The target is a probable branched-chain-amino-acid aminotransferase from Alphaproteobacteria, possibly a single domain of it, and the binder is an 83-residue helical minibinder.

Target sequence: MKLYLNGDILSPEQAGLSPADRGFTLGDGLFETIKVSHGQPLRLGGHLRRLGDGATTLRLPLPSIDDLRNALDRVIAANGLEHGTLRLTVSRGPGQRGLLPPQPTTPTVLITAGLLPPALPPARAIIATSVRRNAHSPLSRCKSLSYLDNILARQEAADNNADEAVLLNTDGFVAETTIANLFVVGADGILVTPPVADGALPGIRRAELLRSMVALERSISADDLRAAREVFLTNALSVRPMVTLDGRSIGDGQPGPLSQRLQKEVMDE

Starting binder: DSEVAELFIKKLKELIKKIEELLETEPDDEEAKKYKNKYEIYKIQFDAYEKHSKSSNNPDKIKEIEKLLKRIEELLKELEKKQ

Folding the sequences together gives this model.
């Protein structure tokens, strides 16, 4: 598929990054995964606002919003993309040795396109023990390129015959999973999701669901999670029921009614 | 208070019945699908509250039921305006 790199629409074979690009050398950058439906990027305003907030946190110059919208539209058009995904990545670009950002900064802007992945079966998760999410770090509120903790947790899940990992924060409360926010219908039937203060990424679909449903932002213990009636995971592309935690069923071990209804709504996007 | 919660649940049942009646007469267009989708989600949340909240002394129980009541009242208003 054709991609956008720094003003140009290229084939993958034509694309190259500087070896000094700080996205590669240091993970110094941000990204957004955007669903495309009927040729339109969904929830684009929220995605670009979150990118902007992360850029402010990192002191990372961005292209204007109009330039980013135009670049995304060019990738959609170049691929005839009706239904699919876009990944927008902005790195600090090439830099010299050391941690201080270069002055001037020449950011790298990369937009790749892909097909919608097939729906995954209901998640079988573990509570990760190898890493904790640092809710005190401002990076817990940014969708940064620094994904090694998530990768370690995902590897831990695979080692335990599971396909996702729940990440606790350093206080022992649930934050999120390796690629998704988490919602719980508790034993009392109340829908809850971890607050951003507990280390949950401020997900774009998470925000939409908080607006459209009756839900609380509340700290969730591991015991609360084990006693849940249903659990579902959300990201820009999907709603995925979670039916197993540490080898034991959540609820009756089947996707619950809210999870199924929301999956259906996502399928109709 | 459990008495307040029971009154809200009773009112919710009444409003849900009204919404179901209005949705039964709606044409099958894209706007009607939007209202039906909201109804289905709220109905699922109501059923969970009704089934499970009685076994819990959660102090947020009344607040959550009241929030759902407000959402369902708004949906009913929108459907009545469309008529």

The site on the target spans strand residues G189, I190, L191 and R229, loop residues D188, M213, V214 and L216, and helical residues including R211, S212, P257, L258, R261 and E265. All structures and binding effects here are computed predictions, not measurements. Each round mutates the reference, meaning the best binder so far.

## Round 1: position 56

What follows from changing S to V at position 56, in a binder loop?

The modelled interaction gets weaker, so the starting design remains the reference. S56 lies against the target's D188, and V56 does too. The contacts reveal no cause, though a hydrocarbon side chain may suit this acidic neighbor less than a hydroxyl does.

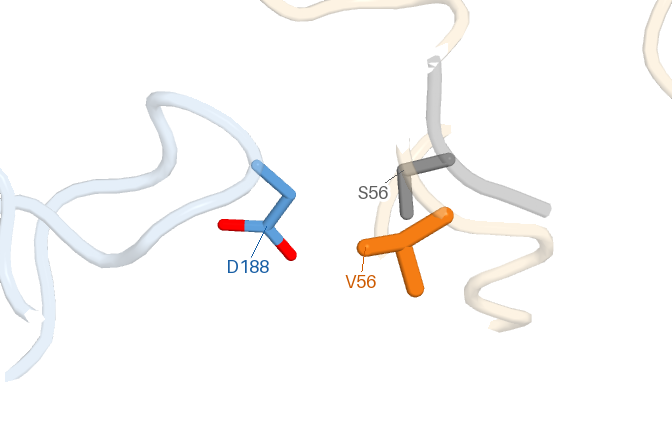
S to V at position 56 beside D188, with the old side chain gray, the new one orange and the target blue. Here and below, any dashes link polar atoms that lie close in one sampled model; the text goes by what most predictions agree on, which may be fewer bonds.

## Round 2: positions 48, 51, 60 and 76

How does the binder fare with A to I at position 48, K to E at 51, D to A at 60 and L to V at 76?

It is expected to be a stronger binder and becomes the reference, carrying all four mutations forward. In helix 2, A48 only grazed the target's D188 and G189, whereas the larger I48 settles against G189. In helix 3, A60 gives up the contact D60 made with the target's L216 and its salt bridge to R218. The binder's N58 also loses its hydrogen bond to D188. Positions 51 and 76 make no lasting contact before or after. Better filling at 48 is a plausible explanation, but no mutation is tested alone.

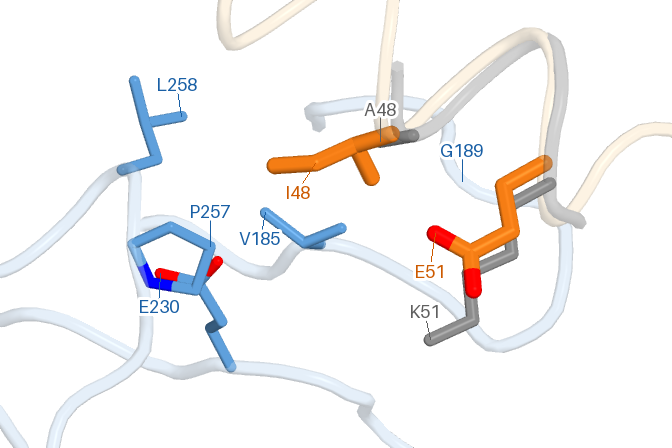
A to I at position 48 and K to E at 51, with target residues including G189, P257 and L258.

## Round 3: positions 7, 42, 45 and 53

What is the effect of L to Y at position 7, Y to I at 42, Q to D at 45 and S to H at 53?

This variant underperforms badly in silico and is dropped. In the reference, L7 in helix 1 touches the target's V214, and S53 in a loop brushes D188. Y42 and Q45 in helix 2 lie against M213 and V214 and hydrogen-bond to the backbone of S212 and V214, respectively. The variant cannot be placed reliably, so its contacts are unknown. Aspartate is shorter than glutamine and lacks its hydrogen-bond donor, which might matter, but any of the mutations could contribute.

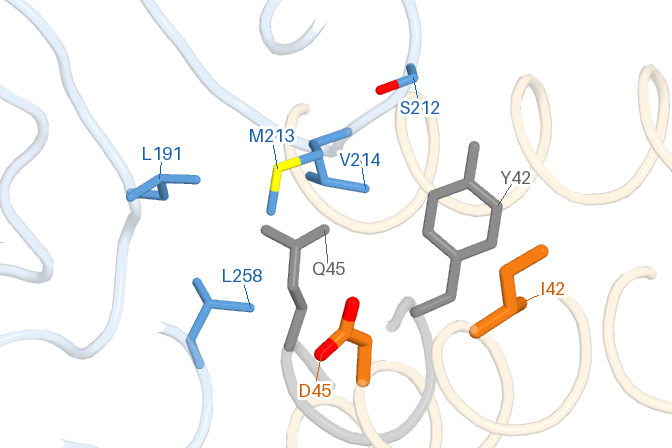
Q to D at position 45 and Y to I at 42, overlaid on the reference pose near S212, M213 and V214.

## Round 4: positions 7, 44, 52 and 53

Where do L to I at position 7, I to V at 44, H to Y at 52 and S to P at 53 leave the design?

The modelled interaction gets much weaker, and the reference stands. I7 loses the contact with the target's V214 and P53 the faint one with D188, while V44 still meets P257, L258 and R261. H52 hydrogen-bonded to the target's R229; Y52 instead bonds to the backbone of A187 and D188, and the binder's E51 forms a salt bridge with R229. These new polar contacts do not rescue the combination, and the damage cannot be assigned to one position.

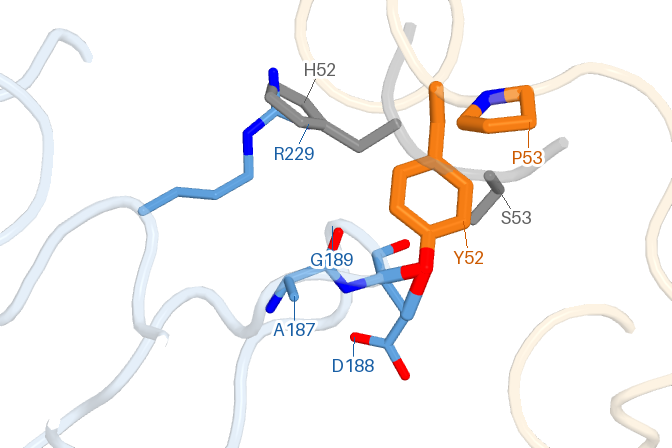
H to Y at position 52 and S to P at 53, with A187, D188, G189 and R229.

## Round 5: position 41

What happens with I to N at position 41, in helix 2?

The variant is expected to be a far weaker binder and is set aside. I41 rests against the target's M213 and R261, and with N41 the binder has no dependable predicted placement. Methionine and the aliphatic stem of arginine offer nonpolar surface, which a small polar amide probably covers poorly.

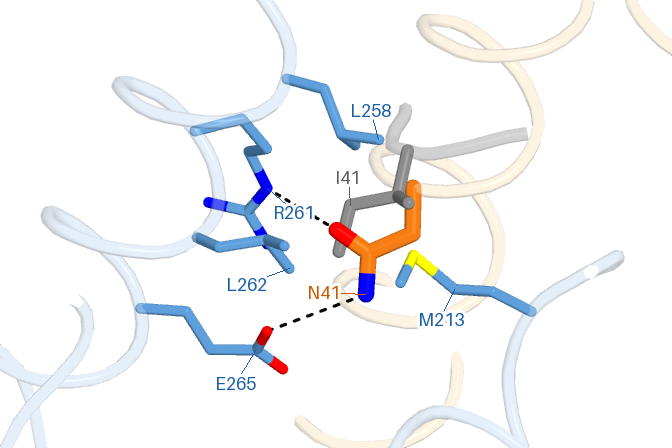
I to N at position 41, with target residues including M213, R261 and E265.

## Round 6: positions 7, 8, 45 and 53

What results from L to F at position 7, F to L at 8, Q to Y at 45 and S to R at 53?

In silico, the combination underperforms by a wide margin and is not kept. The binder's L7, F8 and Q45 all touched the target's V214, and S53 sat at the edge of D188. How the variant docks is uncertain. Tyrosine at 45 might crowd the surface or forfeit glutamine's backbone hydrogen bond, but its effect is not isolated.

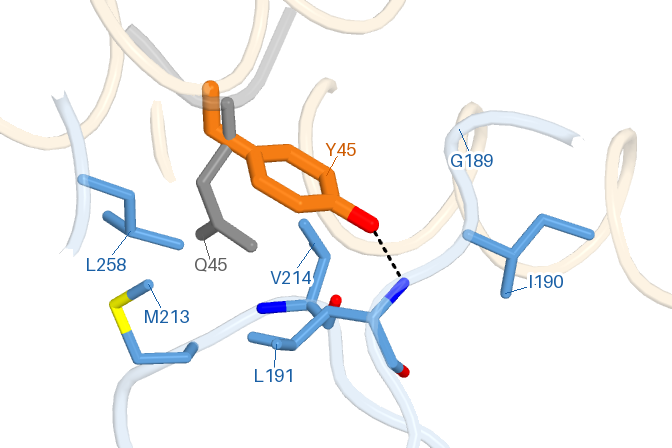
Q to Y at position 45, with target residues including M213, V214 and L258.

## Round 7: positions 7, 8, 49 and 53

How do L to E at position 7, F to V at 8, Y to L at 49 and S to K at 53 play out?

A much weaker binder is expected, so the reference is unchanged. E7 no longer holds the target's V214, though V8 still reaches it. L49 keeps the contact Y49 made with I190 and adds G189, while K53 loses the slight touch on D188. Replacing a nonpolar contact with a charge at 7 may be costly, but these modest shifts do not clearly explain so large a drop.

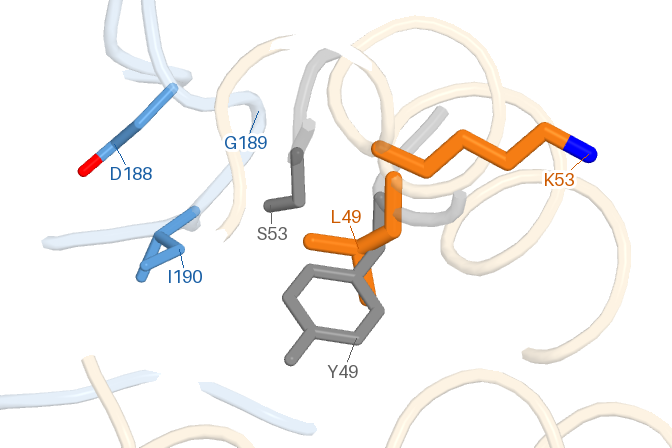
Y to L at position 49 and S to K at 53, with D188, G189 and I190.

## Round 8: position 42

What does Y to R at position 42, in helix 2, do?

The modelled interaction stays about the same, and Y42 is retained. R42 preserves the hydrogen bond to the backbone of the target's S212 but loses the tyrosine's contacts with M213 and V214. Elsewhere, the binder's N37 comes to rest against R261. The aromatic ring therefore seems dispensable, at least while the hydrogen bond survives.

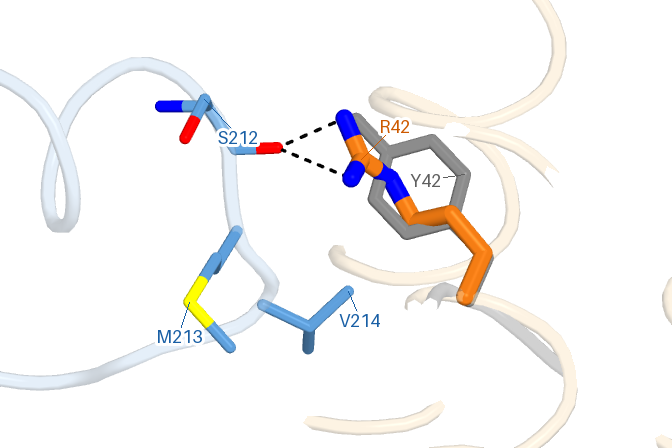
Y to R at position 42, with S212, M213 and V214.

## Round 9: position 64

What comes of E to Y at position 64, in helix 3?

The variant outperforms the reference in silico and takes its place. E64 had no stable target contact in the reference, whereas Y64 lies across I190, L191, V214 and L216. An aromatic ring can cover this hydrophobic patch as a carboxylate cannot, which likely explains the gain. The binder's N58 also regains its hydrogen bond to D188 and K67 reaches L216, although Q45 stops leaning on V214.

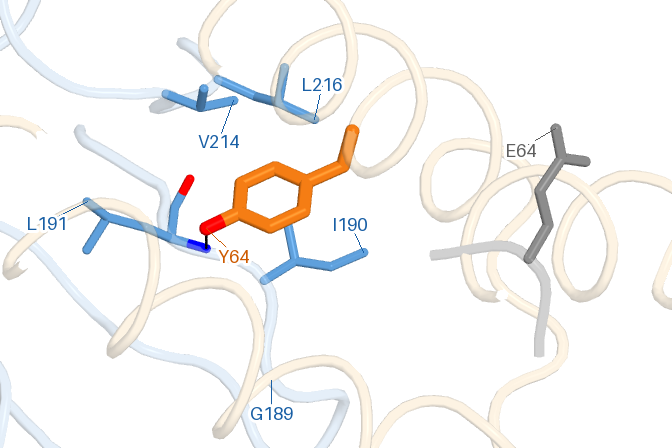
E to Y at position 64, with the old binder overlaid on the new pose near I190, L191, V214 and L216.

## Round 10: position 41

With Y64 in place, what is the effect of I to N at position 41?

The modelled interaction gets weaker, and I41 stays. Isoleucine touched the target's M213, R261 and E265. Asparagine hydrogen-bonds to R261 and E265 but leaves M213, which the binder's Q45 now contacts. Together with round 5, this suggests that nonpolar coverage is worth more here than added hydrogen bonds.

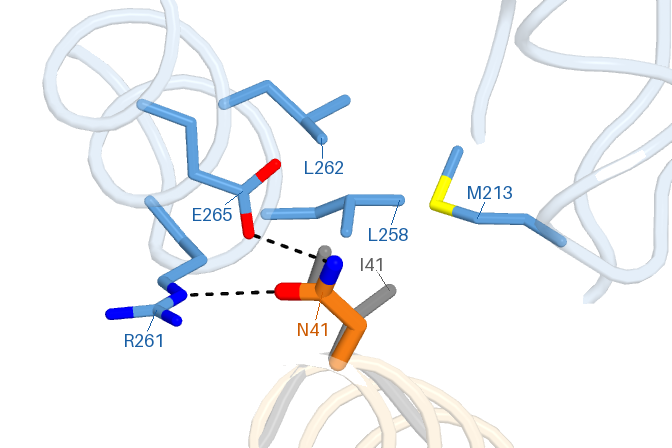
I to N at position 41, with target residues including M213, R261 and E265.

## Round 11: position 61

How does K to F at position 61, in helix 3, affect the design?

It underperforms in silico and is discarded. K61 only skimmed the target's I190, and F61 makes fuller contact with it. Meanwhile, the binder's H52 shifts from D188 toward G189. That disturbance may offset the added hydrophobic contact, though the cause is unclear.

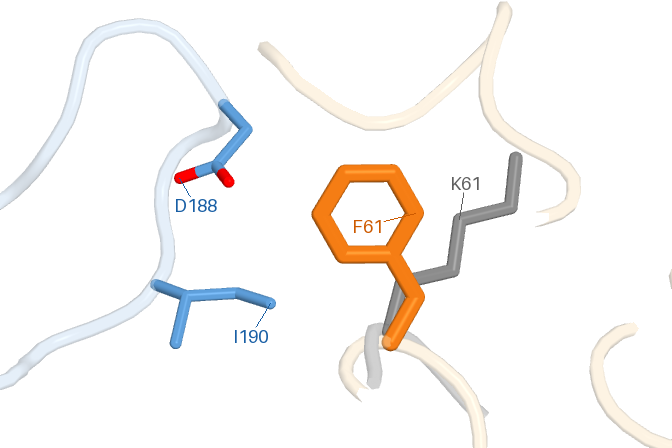
K to F at position 61, with D188 and I190.

## Round 12: position 34

What happens on changing K to R at position 34, in helix 2?

Predicted binding is essentially unchanged, and the reference keeps K34. Neither side chain engages the target consistently, so exchanging one positive charge for another probably alters little.

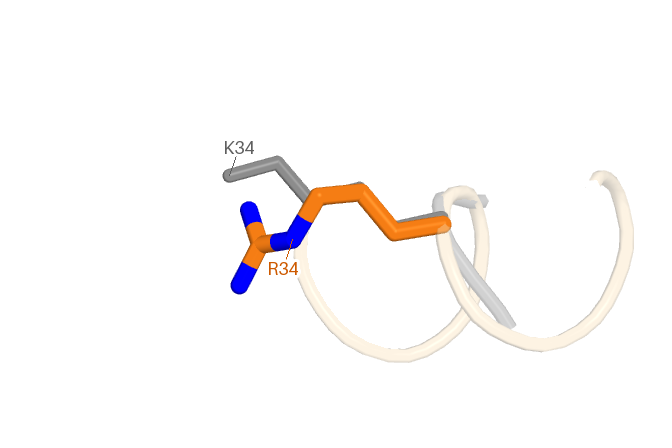
K to R at position 34, with no target residue near enough to show.

## Round 13: position 71

What follows from R to K at position 71, in helix 3?

The variant performs about equally in silico, and R71 is retained. Arginine hydrogen-bonds to the backbone of the target's R211, S212 and M213. Lysine keeps only the bond to R211, while the binder's Q45 gains contact with M213. A positive donor near these backbone carbonyls may suffice without arginine's full network.

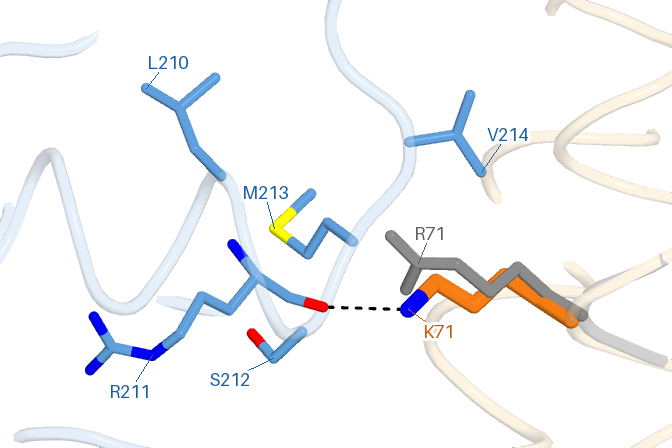
R to K at position 71, with target residues including R211, S212 and M213.

## Round 14: positions 40, 44, 49 and 61

What is the result of E to W at position 40, I to F at 44, Y to F at 49 and K to M at 61?

The modelled interaction gets far weaker, and none of these mutations is kept. W40 lies against the target's R261 but loses the salt bridge E40 made with it. F44 keeps P257 and loses L258 and R261. F49 drops a faint contact with G189 and I190, while M61 meets I190 more fully. The binder's I48 also leaves P257, and N58 loses its bond to D188. Bulky rings may fit poorly around R261, although no single mutation can be blamed.

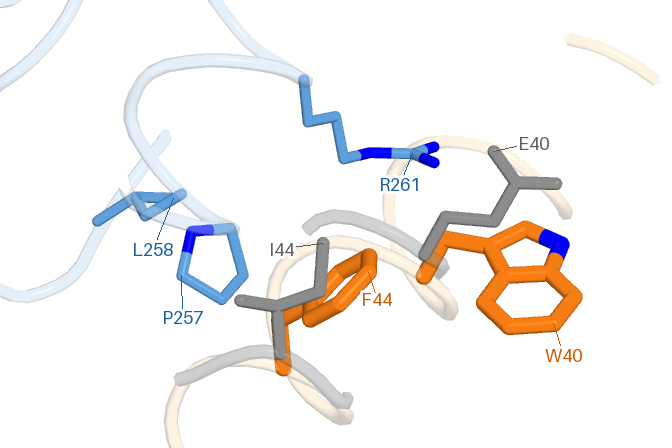
I to F at position 44 and E to W at 40, with P257, L258 and R261.

## What the predictions favor

The best design comes from round 9 and combines I48, E51, A60, Y64 and V76. It is expected to be a much stronger binder than the starting design, and its interface is predicted with confidence.

Final binder: DSEVAELFIKKLKELIKKIEELLETEPDDEEAKKYKNKYEIYKIQFDIYEEHSKSSNNPAKIKYIEKLLKRIEELVKELEKKQ

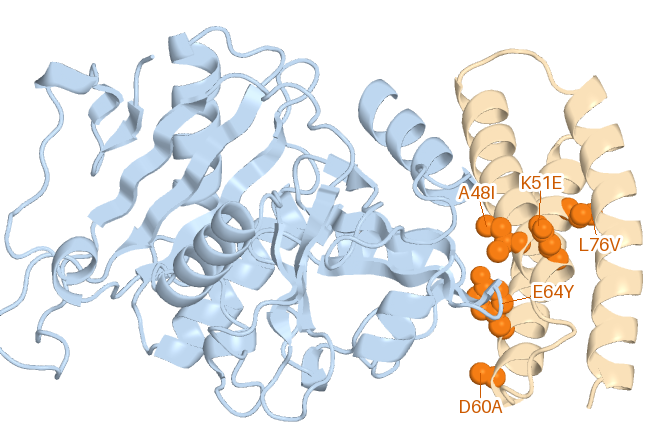
The final complex, with the target pale blue, the binder pale orange and side chains that differ from the start as orange spheres.

The predictions favor nonpolar coverage from binder helices 2 and 3. The clearest cases are tyrosine at 64, over the target's I190, L191, V214 and L216, and isoleucine at 41, against M213 and R261. The binder's I44 and I48 extend this coverage across P257, L258 and G189, and K67 and L68 meet V214, though none is tested alone.

Polar contacts accompany this core: binder N37 and E40 pair with the target's R261, H52 with R229, N58 with D188, and Q45 and R71 with the backbone from R211 to V214. Arginine at 34 or 42 and lysine at 71 appear tolerated.

The predictions disfavor asparagine at 41, valine at 56 and phenylalanine at 61. Combinations that alter both L7 and S53, or that put large rings at 40 and 44, also fare poorly, although the responsible mutations remain unresolved.